Substitutions in a minibinder against a DUF4178 domain-containing protein

An arginine on an exposed loop, with several other arginines nearby, marks the binding site on this DUF4178 domain-containing protein from an unclassified Gemmatimonadota bacterium. The binder is a helical minibinder of 64 residues. All structures and binding effects here are computed rather than measured, and they may be mistaken.

Target sequence, possibly one domain of the full protein: METRKGVEKTDPQWARVRLDANYGLRRGAWYRIVTLTDDQALLEVNRQRVSLPRDSLQIVAAPPQSWSIVPRPRDAKNLAAQWGEKYAVCPGCRNRAQLRQAPQALRCARCDQTFRVAWGEGFVGVG

Starting binder: GPEGLPEDFVDYLEEMSLSELEEMLRQVRRGRYVSIYKIPGFYEDMEVLLEELIAEGRRAEAAA

That arginine is target R26. In the starting model it forms salt bridges with E7, D8 and D11 of the binder's first helix, while binder F9 and Y12 lie against target G24. Binder E15, in the following loop, pairs with target R27, and a second binder loop sets I36 and Y37 against target V50. Each step alters the binder and is compared with the baseline, the best design up to that point.

Step 1, Y12F+E14K+L53Q, leaves predicted affinity about the same. In the first helix, F12 still rests on target N22 and G24 but not L25, and K14 gives up the salt bridge to target R96 and lies against N78. In the third helix, Q53 keeps the backbone hydrogen bond to target N78 and trades packing for a side-chain hydrogen bond. Binder D11 and G57 also gain backbone hydrogen bonds, so gains may offset losses. The baseline is unchanged.

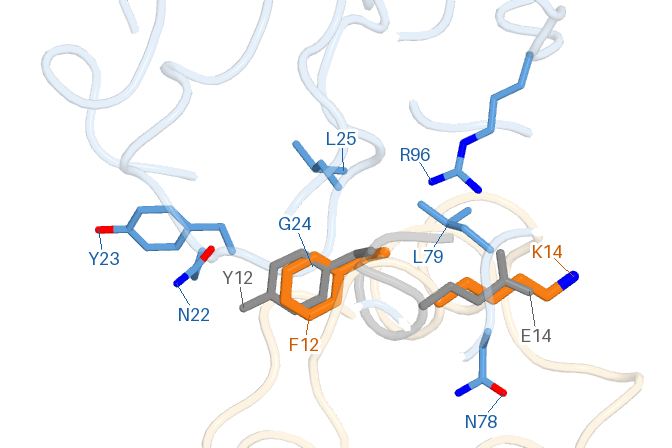
Y12F and E14K near target N22, G24, L25, N78 and R96, with old side chains gray, new ones orange and target residues blue. Dashes in these pictures mark polar contacts in a single prediction; a bond that most other predictions lack is treated as absent in the text.

Step 2, I36V+E52R, has a positive predicted effect and becomes the baseline. The smaller V36 stays on target Y23 and V50 but, in this model, leaves L25 and L52. Binder position 52, in the third helix, has no consistent target contact before or after. Elsewhere, binder P6 and D8 gain contacts with target N46. The binder may be seated slightly differently, but the contacts at the substituted positions do not explain the gain.

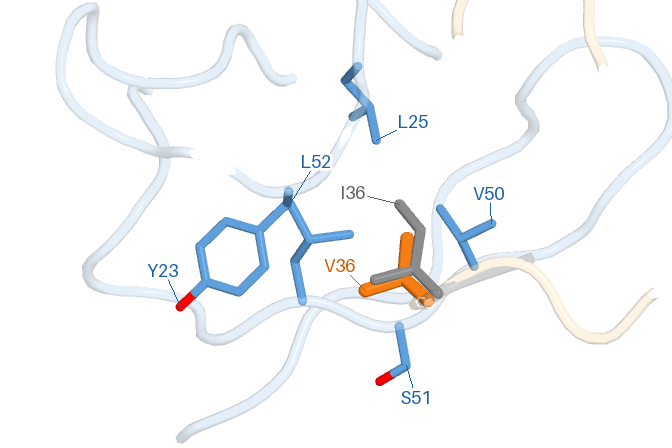
I36V beside target Y23, L25, V50 and L52.

In step 3, E7D+D8W, the design scores far below the baseline and has no reliably predicted binding mode. Binder E7 had paired with target R26 and R110, and D8 with R26 and R94, besides hydrogen bonding to Y31 and N46. Shortening one acid and replacing the other with a bulky, uncharged ring probably disrupts this polar network. Neither is kept.

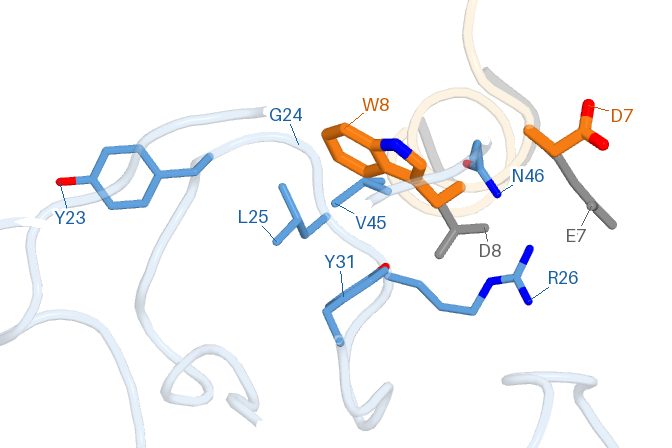
D8W and E7D laid onto the earlier design's pose, near target R26, Y31 and N46.

With F9S+D11E+Y12F in step 4, predicted affinity decreases sharply, and the model cannot place the binder with confidence. Serine removes the ring that covered target G24, and glutamate lengthens the acid that bridged target R26 and R96. Y12F was tolerated among the substitutions of step 1, which casts more suspicion on the other two. The baseline stands.

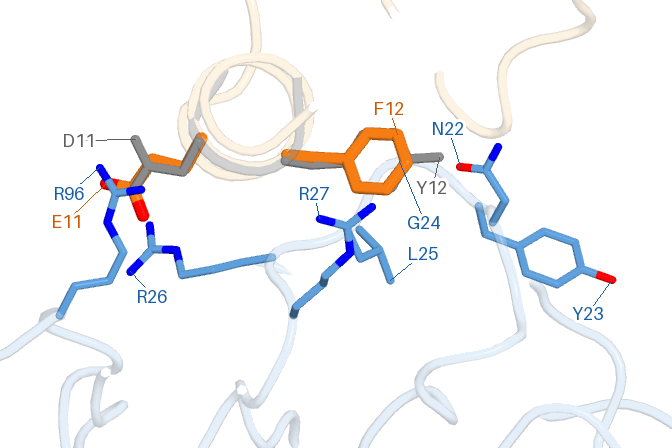
Y12F and D11E near target G24, L25, R26 and R96.

Step 5 is M16N alone, and the modelled interaction gets stronger. This residue, in the loop after the first helix, only grazes the target in either form, with methionine near D75, A76 and K77 and asparagine near R27, D75 and A76. Its neighbours gain more: binder E15 bonds to the backbone of target R27, E14 packs against N78, and the D11 backbone bonds to R96. A small polar residue may let the loop settle closer to the target. N16 is carried forward.

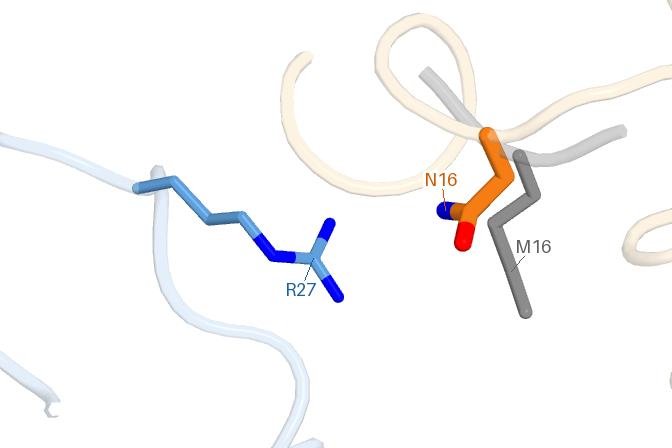
M16N beside target R27.

Predicted affinity increases with Y12W+E15D+S17D in step 6. The larger ring of W12 keeps target G24, L25 and R27 and reaches N22. The shorter D15 loses target R26 and R96, but retains the R27 salt bridge and the Y87 hydrogen bond and packs against P73. D17 adds a hydrogen bond to the backbone of target D75. On the other side, binder D8 and L18 lose some packing, and E61 comes near the like charge of target D75. Broader ring coverage and a better anchored loop could both contribute, and all three substitutions enter the baseline.

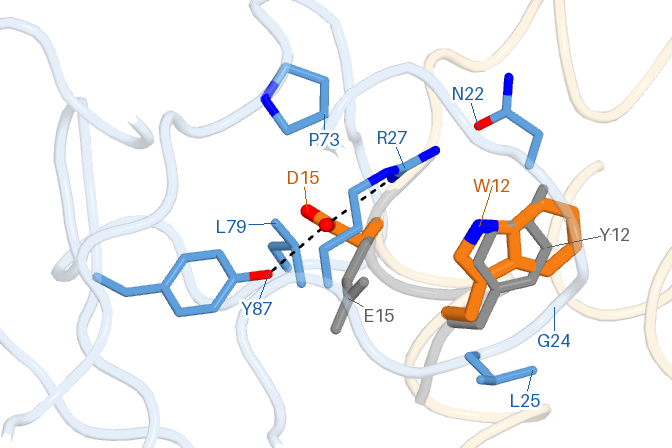
E15D and Y12W among target N22, G24, L25, R27, P73 and Y87.

Step 7, P6W+D15N, has a strongly negative predicted effect and is discarded. The binder takes a different pose, in which W6 lacks the contact that proline, just before the first helix, made with target N46. N15 leaves target R27 and Y87 and hydrogen bonds to R26, N95 and R96 instead. Asparagine resembles aspartate in shape but cannot form a salt bridge, so the lost charge is a plausible cause, although P6W may share the blame.

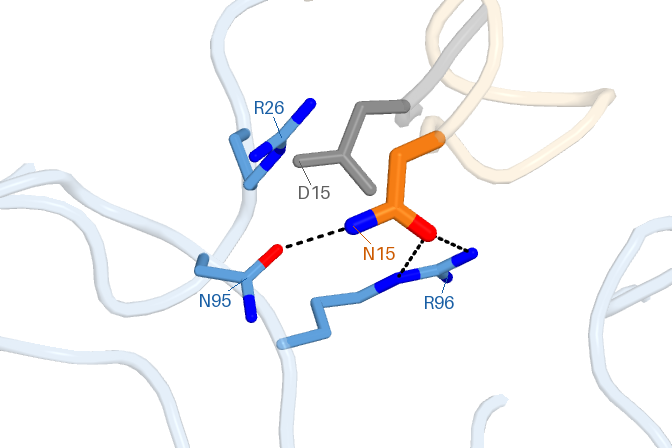
D15N near target R26, N95 and R96, with the old binder laid onto the new pose.

W12M+D15S+K38Y, in step 8, makes the modelled interaction much weaker. M12 keeps target N22, G24 and L25 but loses R27, and S15 makes only glancing contacts where aspartate held R27 and Y87. In the second loop, lysine 38 had brushed target Q48, and tyrosine finds no lasting partner. Binder P6 and E7 also lose target N46. Releasing R27 from both positions 12 and 15 is a likely cost, and the baseline is retained.

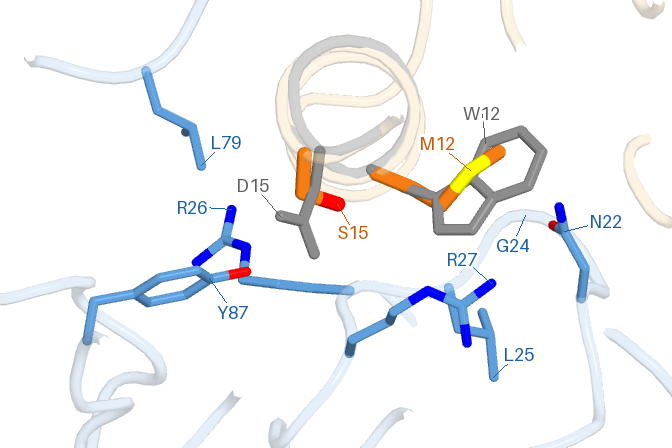
D15S and W12M near target G24, L25, R27 and Y87.

Step 9, F9Q+Y37H, scores well below the baseline and is dropped. Both original rings lay on target G24, where the absence of a side chain lets them approach the backbone. Binder Y37 also hydrogen bonded to that backbone and packed against target V45, Q48 and V50. The variant adopts another pose, with Q9 making no stable contact and H37 just brushing Q48, which suggests that this surface prefers larger, less polar rings.

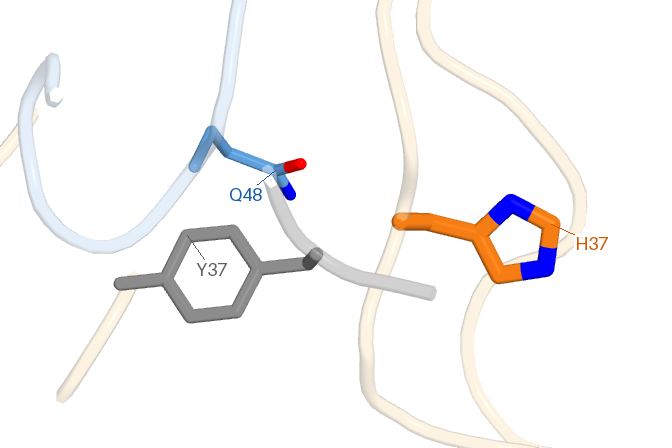
Y37H near target Q48, with the old binder laid onto the new pose.

For P6N+D8W+D17H in step 10, the predicted effect is strongly negative, and no dependable pose emerges. The substitutions remove the proline on target N46, the acid between R26 and R94, and the aspartate bonded to the D75 backbone. D8W also appeared in step 3 with the same result, making it a likely but unproven cause. None is adopted.

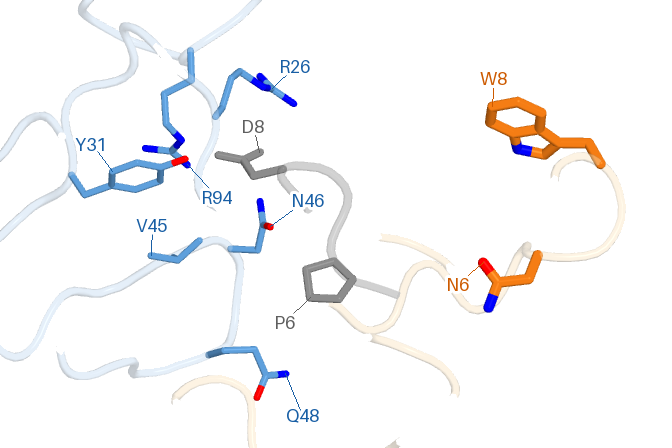
D8W and P6N laid onto the earlier design's pose, near target R26, Y31, N46 and R94.

Step 11, E7A+E14R+D15L, greatly decreases predicted affinity and leaves the binder's placement uncertain. The original acids paired with target R26 and R110, with R96, and with R27, respectively. The variant removes them all and adds a positive charge facing a basic surface. Since lysine at position 14 was tolerated in step 1, positions 7 and 15 may matter more. The baseline holds.

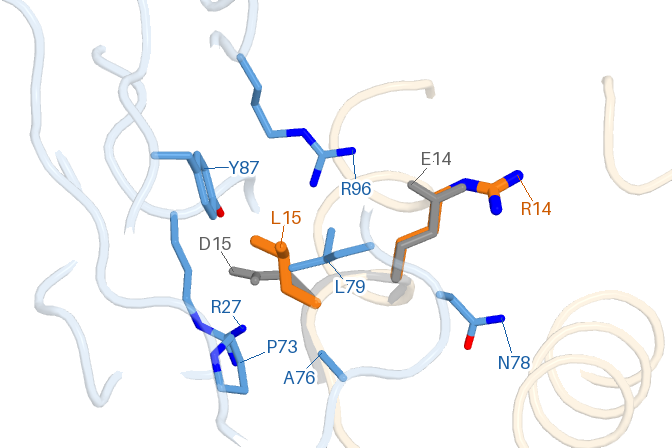
D15L and E14R laid onto the earlier design's pose, near target R27, N78, Y87 and R96.

L18M+E56D in step 12 scores level with the baseline and does not replace it. At the start of the second helix, M18 adds packing against target D75 and K77 and keeps the main-chain hydrogen bond to D75, which needs no particular side chain. Position 56, in the third helix, only skims target N78 with either acid. The added packing brings no evident benefit.

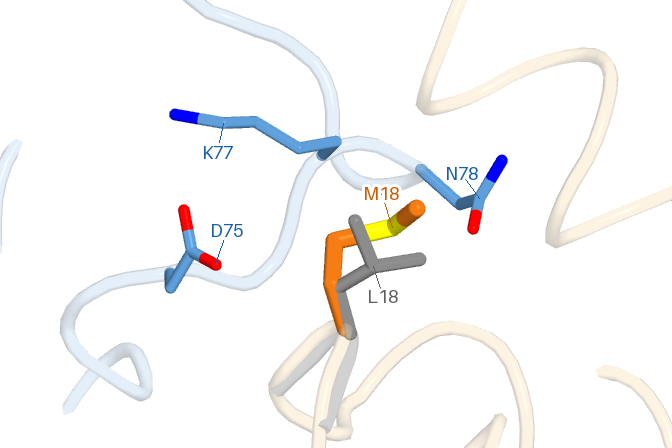
L18M beside target D75, K77 and N78.

Under W12Q+D17L+L53T in step 13, the modelled interaction gets far weaker, with no trustworthy pose. Glutamine cannot match the flat surface that tryptophan spread over target N22, G24, L25 and R27, and a leucine side chain cannot hydrogen bond to the D75 backbone. T53 places a beta-branched residue in the helix beside target N78. Any of these could contribute, and the variant is set aside.

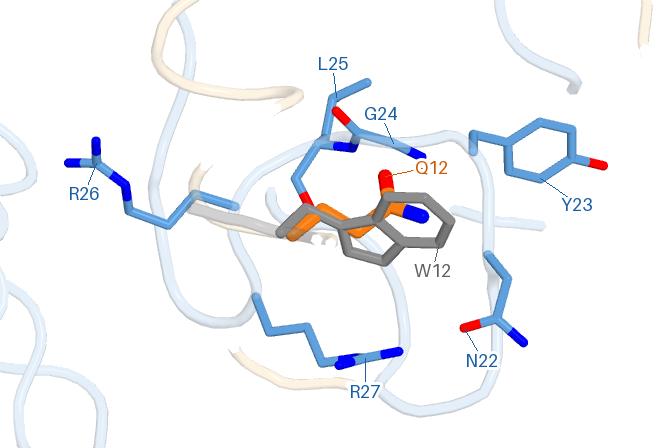
W12Q laid onto the earlier design's pose, near target N22, G24, L25 and R27.

Step 14, E61N, has a neutral predicted effect. Near the end of the third helix, asparagine removes the like-charge approach to target D75, and it both packs against and hydrogen bonds to K77. The exchange looks favorable, so these peripheral contacts apparently count for little. E61 remains in the baseline.

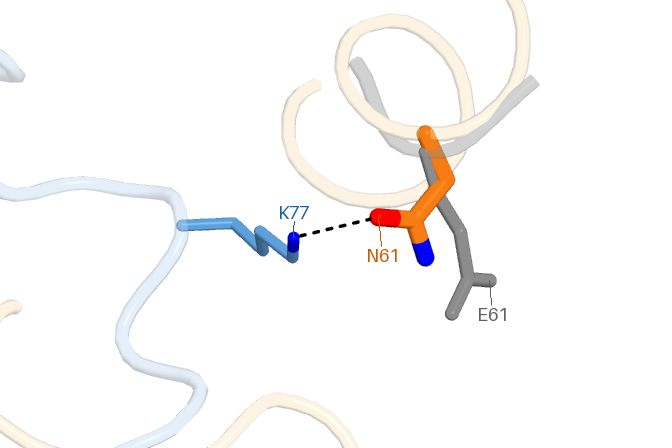
E61N beside target K77.

D11Y+W12V+D17K, in step 15, scores far below the baseline, and the complex is no longer confidently modelled. Tyrosine removes the charge between target R26 and R96, valine offers much less surface to the G24 loop, and lysine replaces the hydrogen-bond acceptor facing the D75 backbone. Their separate effects cannot be resolved, and none is kept.

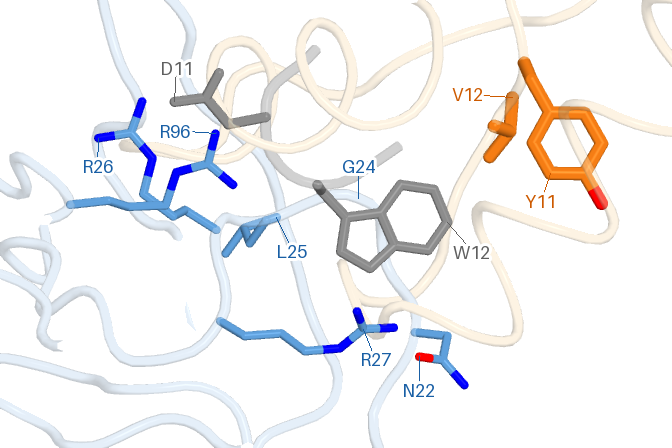
D11Y and W12V laid onto the earlier design's pose, near target G24, L25, R26 and R96.

With P6L in step 16, the modelled interaction is essentially unchanged. Leucine rests on target Q48 instead of N46. Binder E7 and D8 lose their backbone hydrogen bonds to N46, and D8 trades packing on target R26 for V45. This edge of the interface seems to allow some rearrangement, and the baseline keeps P6.

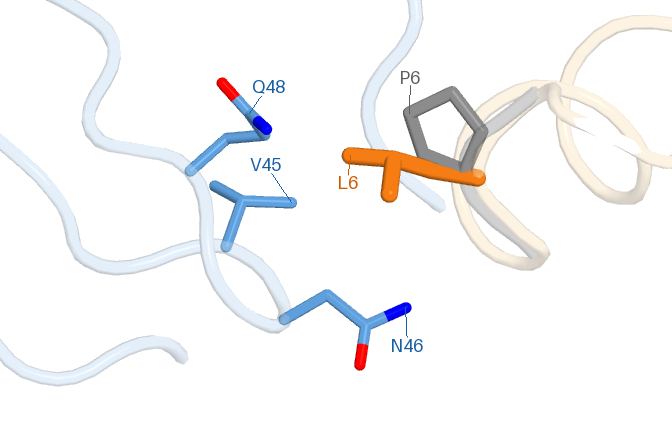
P6L near target V45, N46 and Q48.

Step 17, D8Y+F9Y+L53Y, has a large negative predicted effect and yields no credible pose. A ring again replaces the acid that engaged target R26, Y31, N46 and R94, in line with steps 3 and 10. The added hydroxyl near target G24 and the greater bulk near N78 may also interfere. The variant is rejected.

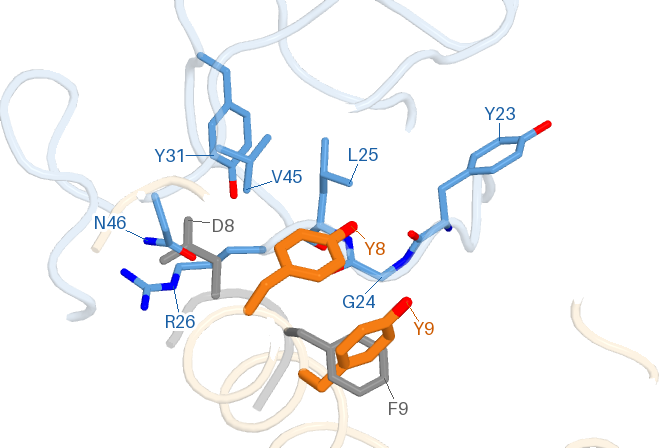
D8Y and F9Y laid onto the earlier design's pose, near target G24, R26, Y31 and N46.

The best design is therefore that of step 6, carrying Y12W+E15D+M16N+S17D+I36V+E52R. It scores far above the starting binder, and its interface is predicted with confidence. In its model, N16 hydrogen bonds to target R27 and V36 again touches target L52.

Final binder: GPEGLPEDFVDWLEDNDLSELEEMLRQVRRGRYVSVYKIPGFYEDMEVLLERLIAEGRRAEAAA

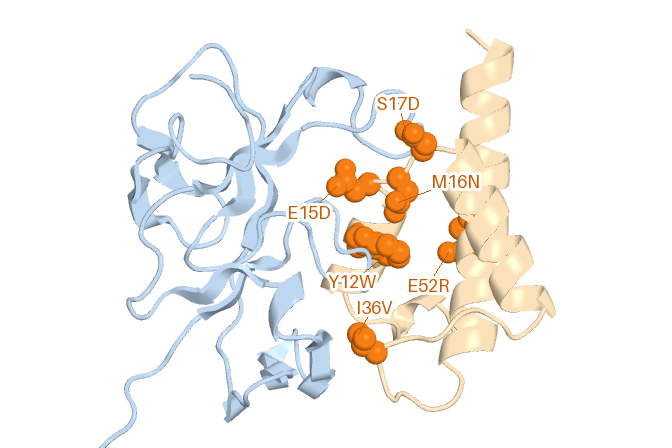
The final complex, with the target pale blue, the binder pale orange and side chains that differ from the start as orange spheres.

The predictions favor a binder that meets this target's arginines with acids: E7, D8 and D11 around target R26, also reaching R110, R94 and R96, and an acid at position 15 against target R27 and Y87. They favor aromatic rings at binder positions 9, 12 and 37 over the target's G24 loop, with phenylalanine, tryptophan and tyrosine in the best design, and a compact hydrophobic residue at 36 on target Y23 and V50. Small polar residues suit the connecting loop, with asparagine at 16 and aspartate at 17 by the target's D75 backbone. Binder positions 6, 14, 18, 56 and 61 appear more permissive.

The predictions argue against rings in place of D8 or D11, uncharged residues at 15, non-aromatic residues at 9 or 12, and large residues at 17. Each of these was tried only alongside other substitutions, so the evidence is stronger for the overall pattern, acids on the arginines and rings on the glycine loop, than for any single position.